# Editing a nanobody against coproporphyrinogen III oxidase

An arginine sits near the end of a helix, flanked by a glutamine and a histidine, just before the chain runs out into a loop. It marks our site on the target, oxygen-independent coproporphyrinogen III oxidase from Gammaproteobacteria. The binder is a 122-residue nanobody.

The target sequence, which may be a single domain of the enzyme: MLRGLRLSADDALRAELIQQLMCQGRADVAALAQRHAIDFATYFHDELQALAPLCADGLADYRDGTIQATARGRPLLRLIAMCFDRYLRQPAQPAPYSRAI

The starting nanobody: DVQLVESGGGSVQAGGSLRLSCAASGRSISDYIMAWFRQAPGKEREFVVAINQRLGGTSYADSVKGRFTISVDNAKDTVYLQMNSLKPEDTAVYYCAAGGYSVGEVGDVDYWGLGTQVTVSS

Predicted structure:
Amino acid sequence: MLRGLRLSADDALRAELIQQLMCQGRADVAALAQRHAIDFATYFHDELQALAPLCADGLADYRDGTIQATARGRPLLRLIAMCFDRYLRQPAQPAPYSRAI
Amino acid sequence: DVQLVESGGGSVQAGGSLRLSCAASGRSISDYIMAWFRQAPGKEREFVVAINQRLGGTSYADSVKGRFTISVDNAKDTVYLQMNSLKPEDTAVYYCAAGGYSVGEVGDVDYWGLGTQVTVSS
């Protein structure tokens, strides 16, 4: 019974994070985690693994409760933010979701 | 509507423990993010801890991490706050809170309890 509510709550959480990254080049993920009552590193374990190569390449920093694009990473904000897009990281089996559109 | 009633407040010496309860009625607590806030005299109400059963997470303010633990009993629609190693700085009115989507700030909260006083003396 809670599965539909979880998807809606997950969408809101990810939208807030992606919007901060795309609009500001940074996200206060400590505050985000507090607002949504999650443990950020645990909830986004897989997404942080996807972010790690971008951090290693000097495109983003994840420290002190903040994810921020570096000067080198700012032209690539979409790439950084897409690490957290649930739609792109979910299997597309006979899914109700539209692909590529 | 959800009605929230806190209990378990009182006076304790520094280093002591208290357990607060928040009984909910009207709707199941599993439908909400449940949280505790506190307000010390002369200060704004501040976030303490929340549990999001829908996402399976908890979030603690840095000042209470490791000392406070939130838990739930869905069968009783009750949320608990176990407070250990209490400090005089923890003295405040503690409020149970519920929010549909977020509870990180006072403005995110949909329902408030009446509050219960916790006093920690030196």

Every structure here is computed, and every effect on binding is predicted from those structures rather than measured. Numbering runs sequentially along each chain, without an antibody numbering scheme.

That arginine is target Arg35. At the start, the nanobody's third binding loop, CDR3, meets it and Gln34, while CDR2 lies along target His36 to Ile38 and reaches toward Ala9. Each step edits the parent, meaning the best design so far.

## What does p.Ala50Ser do?

Adding a hydroxyl to this CDR2 residue is predicted to impair binding. The parent's Ala50 only grazes target Ala37, and the serine variant has no reliable pose to compare. A polar group may be unwelcome beside the target's methyl group.

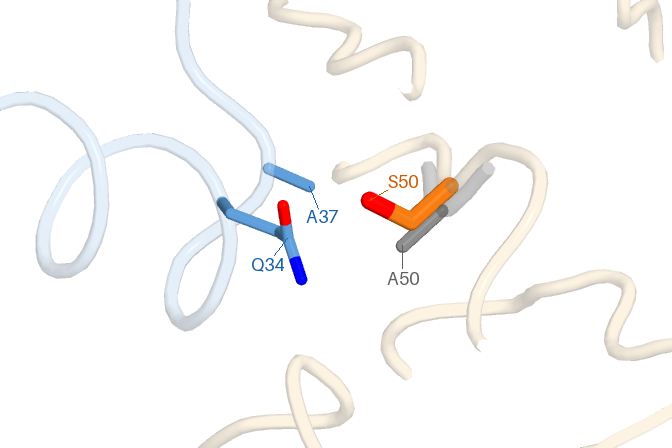
The p.Ala50Ser edit near target Gln34 and Ala37, with the old side chain in gray, the new one in orange and target residues in blue. Here and below, any dashes link polar atoms that lie close in one sampled model; some don't hold up in repeat predictions, and the text doesn't count them.

## How does CDR3 take p.Gly104Thr?

The variant is predicted to bind far more weakly. Binder Gly104 hydrogen-bonds through its backbone to target Gln34, but with threonine the complex cannot be placed with confidence. Glycine needs little room and allows unusual backbone angles, and either property could matter here.

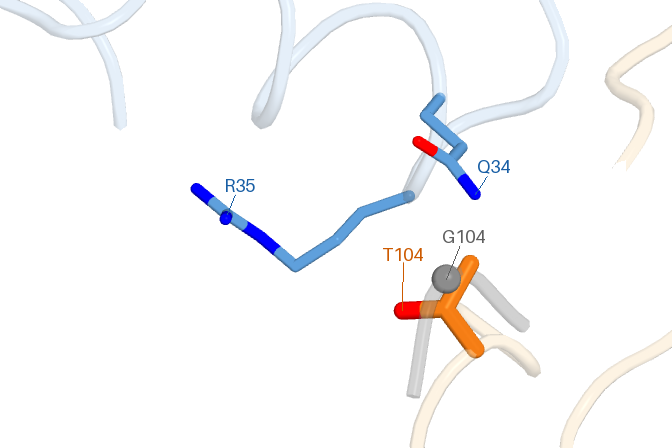
The p.Gly104Thr edit beside target Gln34 and Arg35.

## What happens with p.Arg54Tyr and p.Thr58Phe?

Together, these two aromatic edits in CDR2 are predicted to impair binding. In the parent, Arg54 rests against target Leu5, and Thr58 shares a backbone-to-backbone hydrogen bond with target Ala37. The variant's pose is uncertain, and neither ring can be blamed alone.

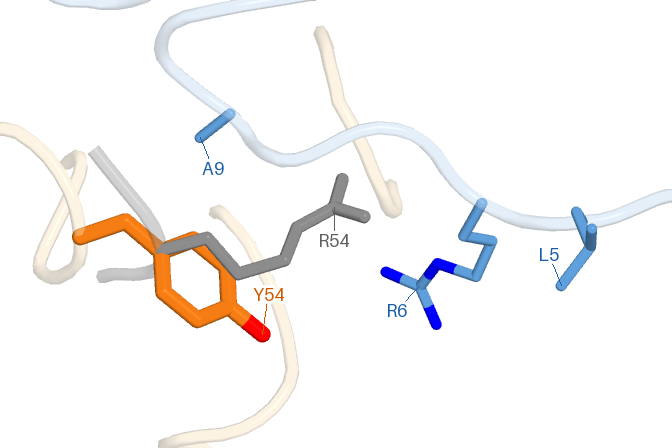
The p.Arg54Tyr edit with target Leu5, Arg6 and Ala9.

## What comes of p.Ser59Leu?

Leucine at this CDR2 position is predicted to improve binding. Where serine touches only target Ala37, the longer side chain also reaches Gln34 and Ile38. That wider coverage seems to outweigh the packing lost elsewhere: binder Ile33 with target His36, binder Phe47 with target Gln34, and binder Asn52 with target Ala37. This variant becomes the parent.

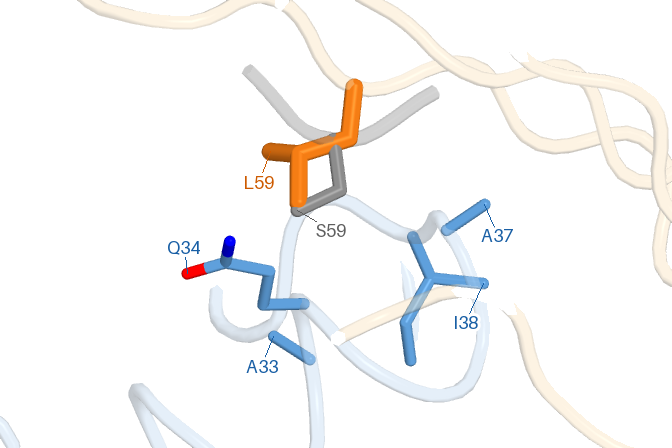
The p.Ser59Leu edit among target Ala33, Gln34, Ala37 and Ile38.

## Does p.Ser102Asp make a difference?

Predicted binding stays about the same, so the parent stands. In CDR3, Ser102 lies against target Arg35 and hydrogen-bonds to its backbone. Aspartate keeps the packing but loses that bond, while binder Ile33 regains contact with target His36. An acid beside an arginine could form a salt bridge, yet none appears.

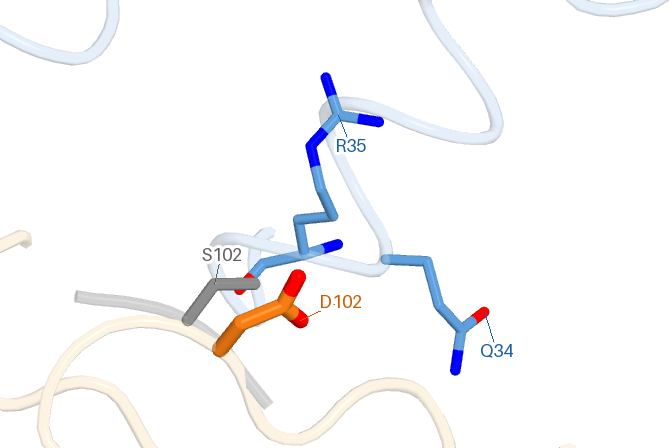
The p.Ser102Asp edit next to target Gln34 and Arg35.

## What about p.Thr58Ile?

This variant is predicted to bind about as tightly as the parent and is not kept. Threonine and isoleucine make the same backbone-to-backbone hydrogen bond with target Ala37. A main-chain contact can survive a change of side chain, which probably explains the tolerance for this similarly branched residue.

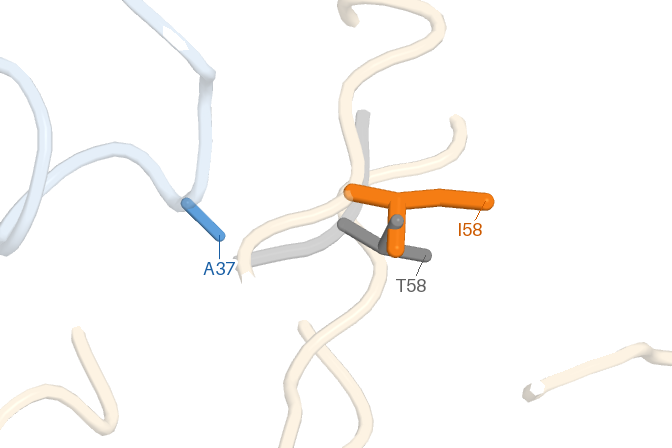
The p.Thr58Ile edit alongside target Ala37.

## How do p.Gly57Leu and p.Gly104Gln fare?

The pair is predicted to impair binding severely. The parent's Gly57, in CDR2, brushes target Ala37 and Ile38, and its Gly104 has the backbone bond to target Gln34. No dependable pose emerges for the variant. The result fits the earlier sensitivity at position 104, though either edit could be responsible.

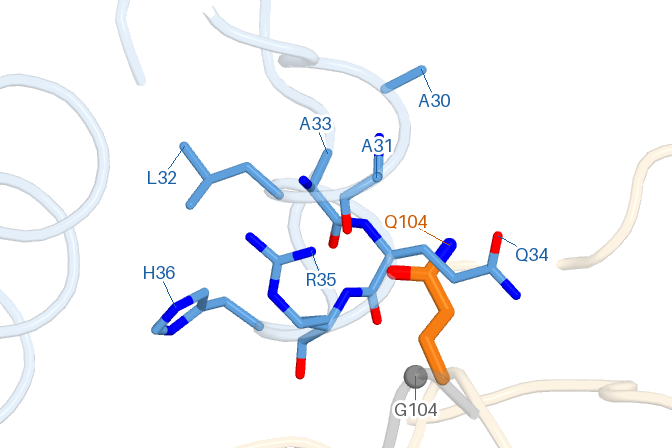
The p.Gly104Gln edit, with the variant laid onto the parent's pose, beside target Ala30 through His36.

## What follows from p.Val103Asp?

Binding is predicted to be essentially unchanged, and valine stays. In this parent, Val103 of CDR3 has only a glancing contact with target Arg35. Aspartate finds no lasting partner, while binder Val106 picks up contact with that arginine. Once again, a nearby negative charge does not guarantee a salt bridge.

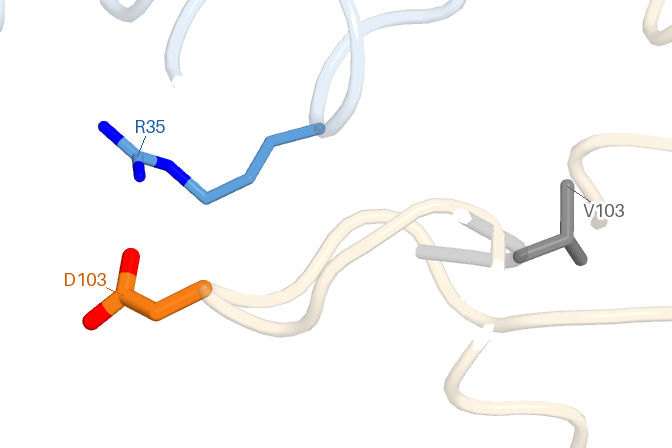
The p.Val103Asp edit near target Arg35, with the parent laid onto the variant's pose.

## Where does p.Gly104Leu lead?

With leucine here, the nanobody is predicted to bind more weakly. The new side chain leans on target Gln34, but glycine's backbone hydrogen bond to that residue is gone. The added packing apparently does not make up for the backbone fit that glycine allows.

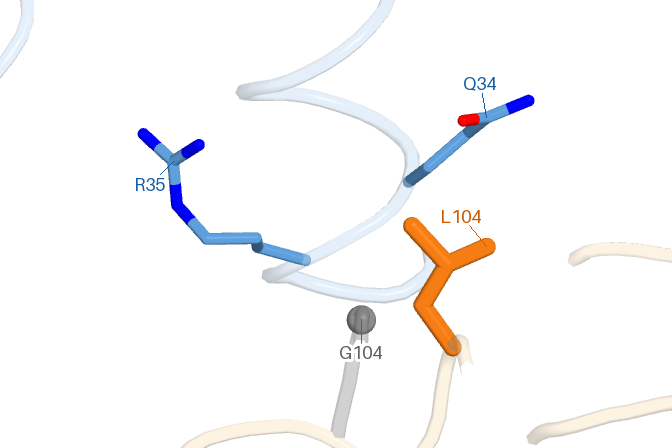
The p.Gly104Leu edit with target Gln34 and Arg35.

## What do p.Arg54Glu and p.Leu59Asn do together?

This CDR2 variant is predicted to bind far more tightly. The parent's Arg54 simply rests on target Ala9. Glutamate keeps that contact, hydrogen-bonds to the Ala9 backbone and forms a salt bridge with target Arg6.

At binder position 59, asparagine retains leucine's packing against target Gln34 and Ala37. It gives up packing on Ile38 but hydrogen-bonds to the target backbone at Ala33 and Ile38, a job suited to an amide that can both donate and accept. Elsewhere, binder Phe47 and Asn52 recover their lost contacts, and binder Tyr101 bonds to the backbone of target Leu7.

Better-matched charges and hydrogen bonds plausibly explain the gain, though the credit cannot be divided between the edits. Both pass into the new parent.

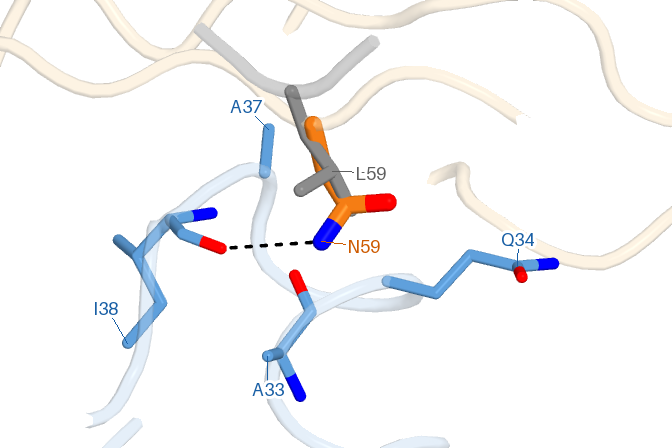
The p.Leu59Asn edit among target Ala33, Gln34, Ala37 and Ile38.

## What is the effect of p.Leu55Arg with p.Thr58Arg?

Two new arginines in CDR2 are predicted to impair binding greatly. Binder Leu55 nestles among target Ala9, Asp10, Ile38 and Tyr43, while binder Thr58 pairs with the backbone of target Ala37. The variant gives no trustworthy pose. Putting a charge into leucine's largely nonpolar niche may be costly, but this step does not isolate that edit.

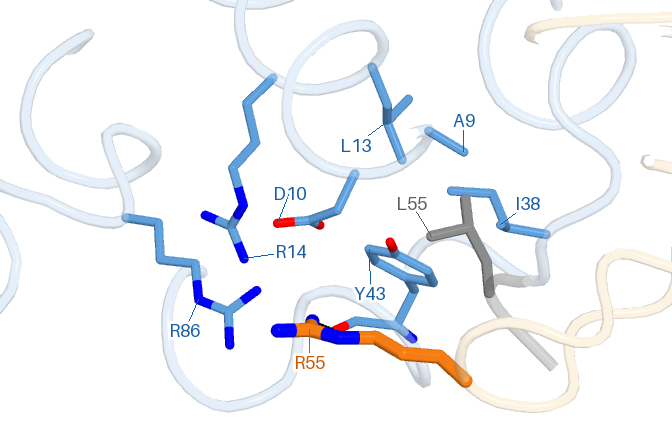
The p.Leu55Arg edit with surrounding target residues, including Ala9, Asp10, Ile38 and Tyr43.

## How does CDR1 respond to p.Ile33Val?

Trimming one carbon is predicted to improve binding, and the variant becomes the parent. Isoleucine skims target His36 and Ala37, and valine is just as lightly engaged with Arg35 and Ala37.

Other contacts shift more. Binder Ala50, Asn59 and Tyr101 gain packing against target Ala37, Ala33 and Ala9, respectively. Binder Gly104 loses its backbone bonds to target Gln34 and Arg35, and binder Asp108 loses a salt bridge to that arginine. The nanobody may settle differently, but this mixed exchange does not clearly explain the gain.

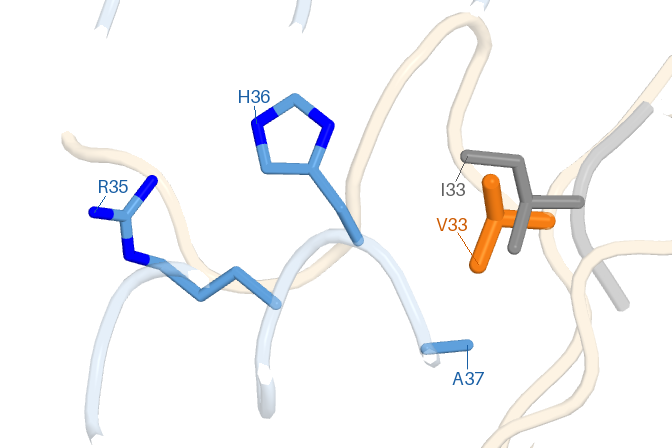
The p.Ile33Val edit near target Arg35, His36 and Ala37.

## What results from p.Gly104Ser and p.Glu105Asp?

These two CDR3 edits give a design predicted to bind much more weakly. Serine touches target Gln34 and Arg35, where glycine now hardly meets Arg35. Binder Glu105, although close to the like-charged target Glu16, lies against Arg35 and forms a salt bridge with it. The shorter aspartate holds no steady contact.

Binder Ala50, Asn59 and Ser102 also lose packing with target Ala37, Ala33 and His36, respectively. The missing salt bridge and the replaced glycine could each contribute.

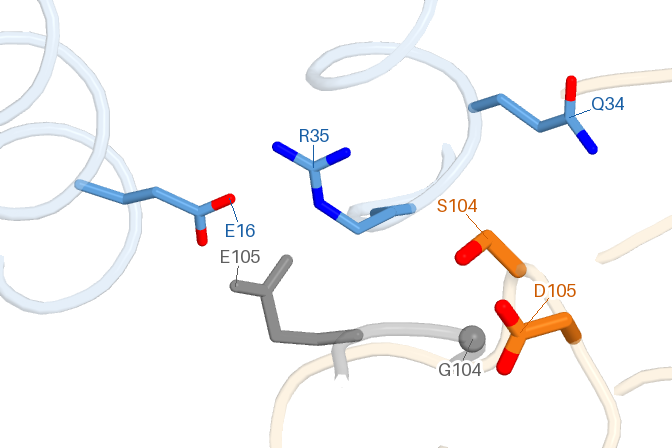
The p.Gly104Ser and p.Glu105Asp edits with target Glu16, Gln34 and Arg35.

## What does p.Asn52Leu change?

This CDR2 edit is predicted to impair binding sharply. Binder Asn52 hydrogen-bonds to the backbone of target His36 and sits against Ala37. Leucine is similar in size, but its side chain cannot make that bond. This is a likely cause, although the variant's pose is too uncertain to confirm it.

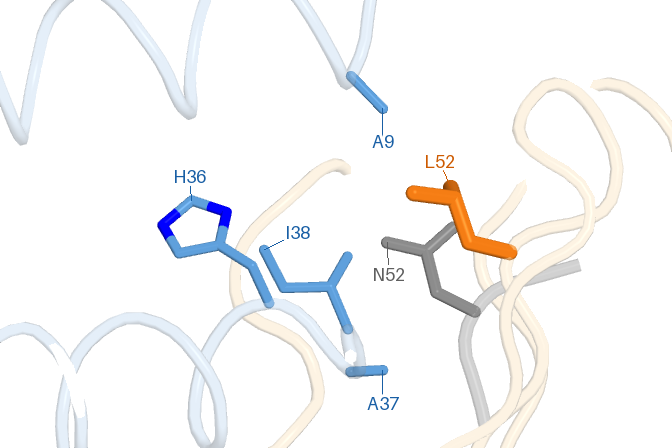
The p.Asn52Leu edit amid target Ala9, His36, Ala37 and Ile38.

## How does p.Gly57Ile turn out?

The nanobody is predicted to bind far more weakly. Its Gly57 scarcely meets target Ala37, and the variant has no convincing placement, so contacts offer little explanation. CDR2 may need glycine's compactness or backbone freedom here, which would also fit the earlier step that included leucine at this position.

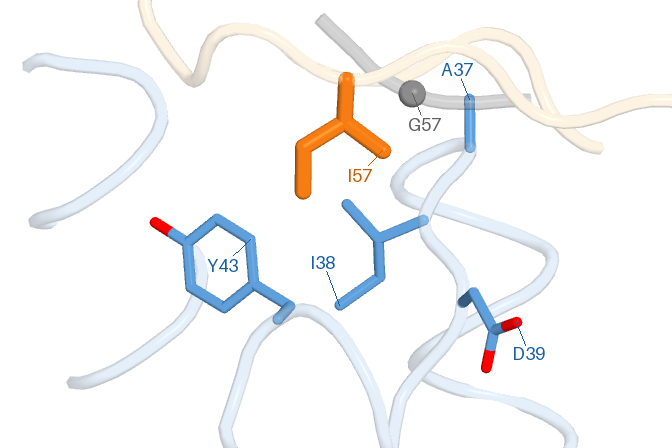
The p.Gly57Ile edit beside target Ala37, Ile38, Asp39 and Tyr43.

## What does p.Ser102Gly do to the design?

Removing this side chain is predicted to impair binding heavily. Serine's packing against target Arg35 and His36 gives way to a backbone-to-backbone bond with Arg35. Binder Thr58 and Gly104 gain backbone bonds to target Asp39 and Gln34, respectively, and binder Tyr101 gains packing with target His36.

Across the site, however, binder Glu54 loses its salt bridge to target Arg6, and Tyr101 loses both its contact with that arginine and its bond to the target Leu7 backbone. A side chain at position 102 may help the nanobody span both regions, consistent with aspartate being tolerated earlier.

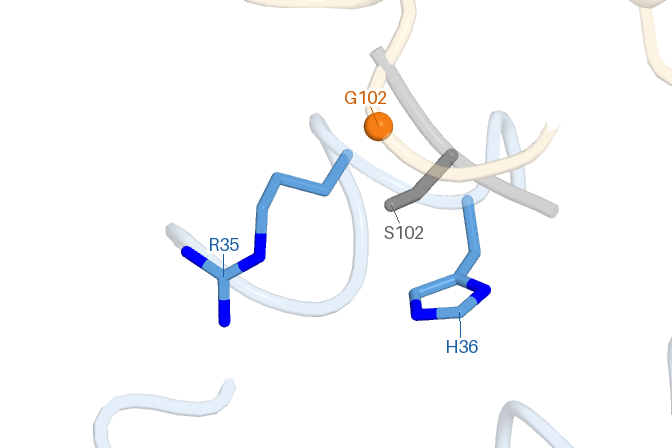
The p.Ser102Gly edit next to target Arg35 and His36.

## The resulting design: p.Ile33Val, p.Arg54Glu and p.Ser59Asn

The best design carries these three edits, with position 59 reached by way of leucine. It is predicted to bind far more tightly than the starting nanobody, and its interface is modelled with confidence.

Its sequence: DVQLVESGGGSVQAGGSLRLSCAASGRSISDYVMAWFRQAPGKEREFVVAINQELGGTNYADSVKGRFTISVDNAKDTVYLQMNSLKPEDTAVYYCAAGGYSVGEVGDVDYWGLGTQVTVSS

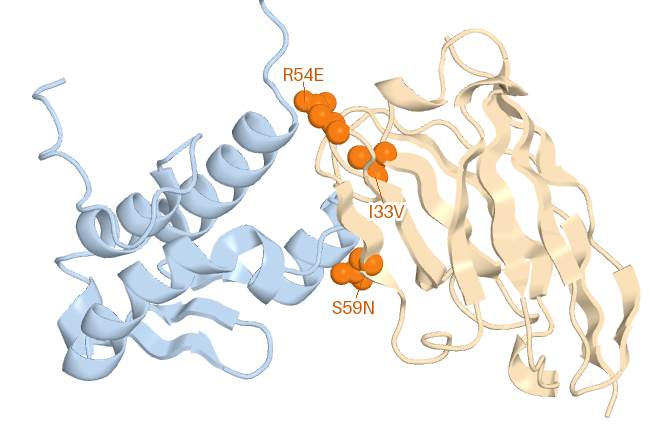
The whole final complex, with the target in pale blue, the binder in pale orange and the side chains changed by p.Ile33Val, p.Arg54Glu and p.Ser59Asn as orange spheres.

## What this target wants from a binder

The predictions favor a binder that hydrogen-bonds to the target backbone from Ala33 to Ile38. Asparagines at binder positions 52 and 59 do this with their amides, while positions 58 and 103 use their own backbones and each tolerate the one substitution tested alone.

They also favor acids that reach the target's arginines: binder Glu54 for Arg6, and binder Glu105 for Arg35. Edits at both positions come only in pairs, so their individual worth is inferred. For packing, the models rely on a nonpolar Leu55 beside target Ile38 and Tyr43, an aromatic Tyr101 along target Arg6 to Ala9, and framework Phe47 against target Gln34. Small nonpolar residues suit binder positions 33 and 50.

The predictions argue against replacing binder Gly57 or Gly104, swapping the Asn52 amide for a hydrocarbon, adding a hydroxyl at Ala50 or stripping the side chain from Ser102. Aspartate at 102 or 103 brings no predicted gain, which suggests that a charge helps here only when it is placed to meet its partner.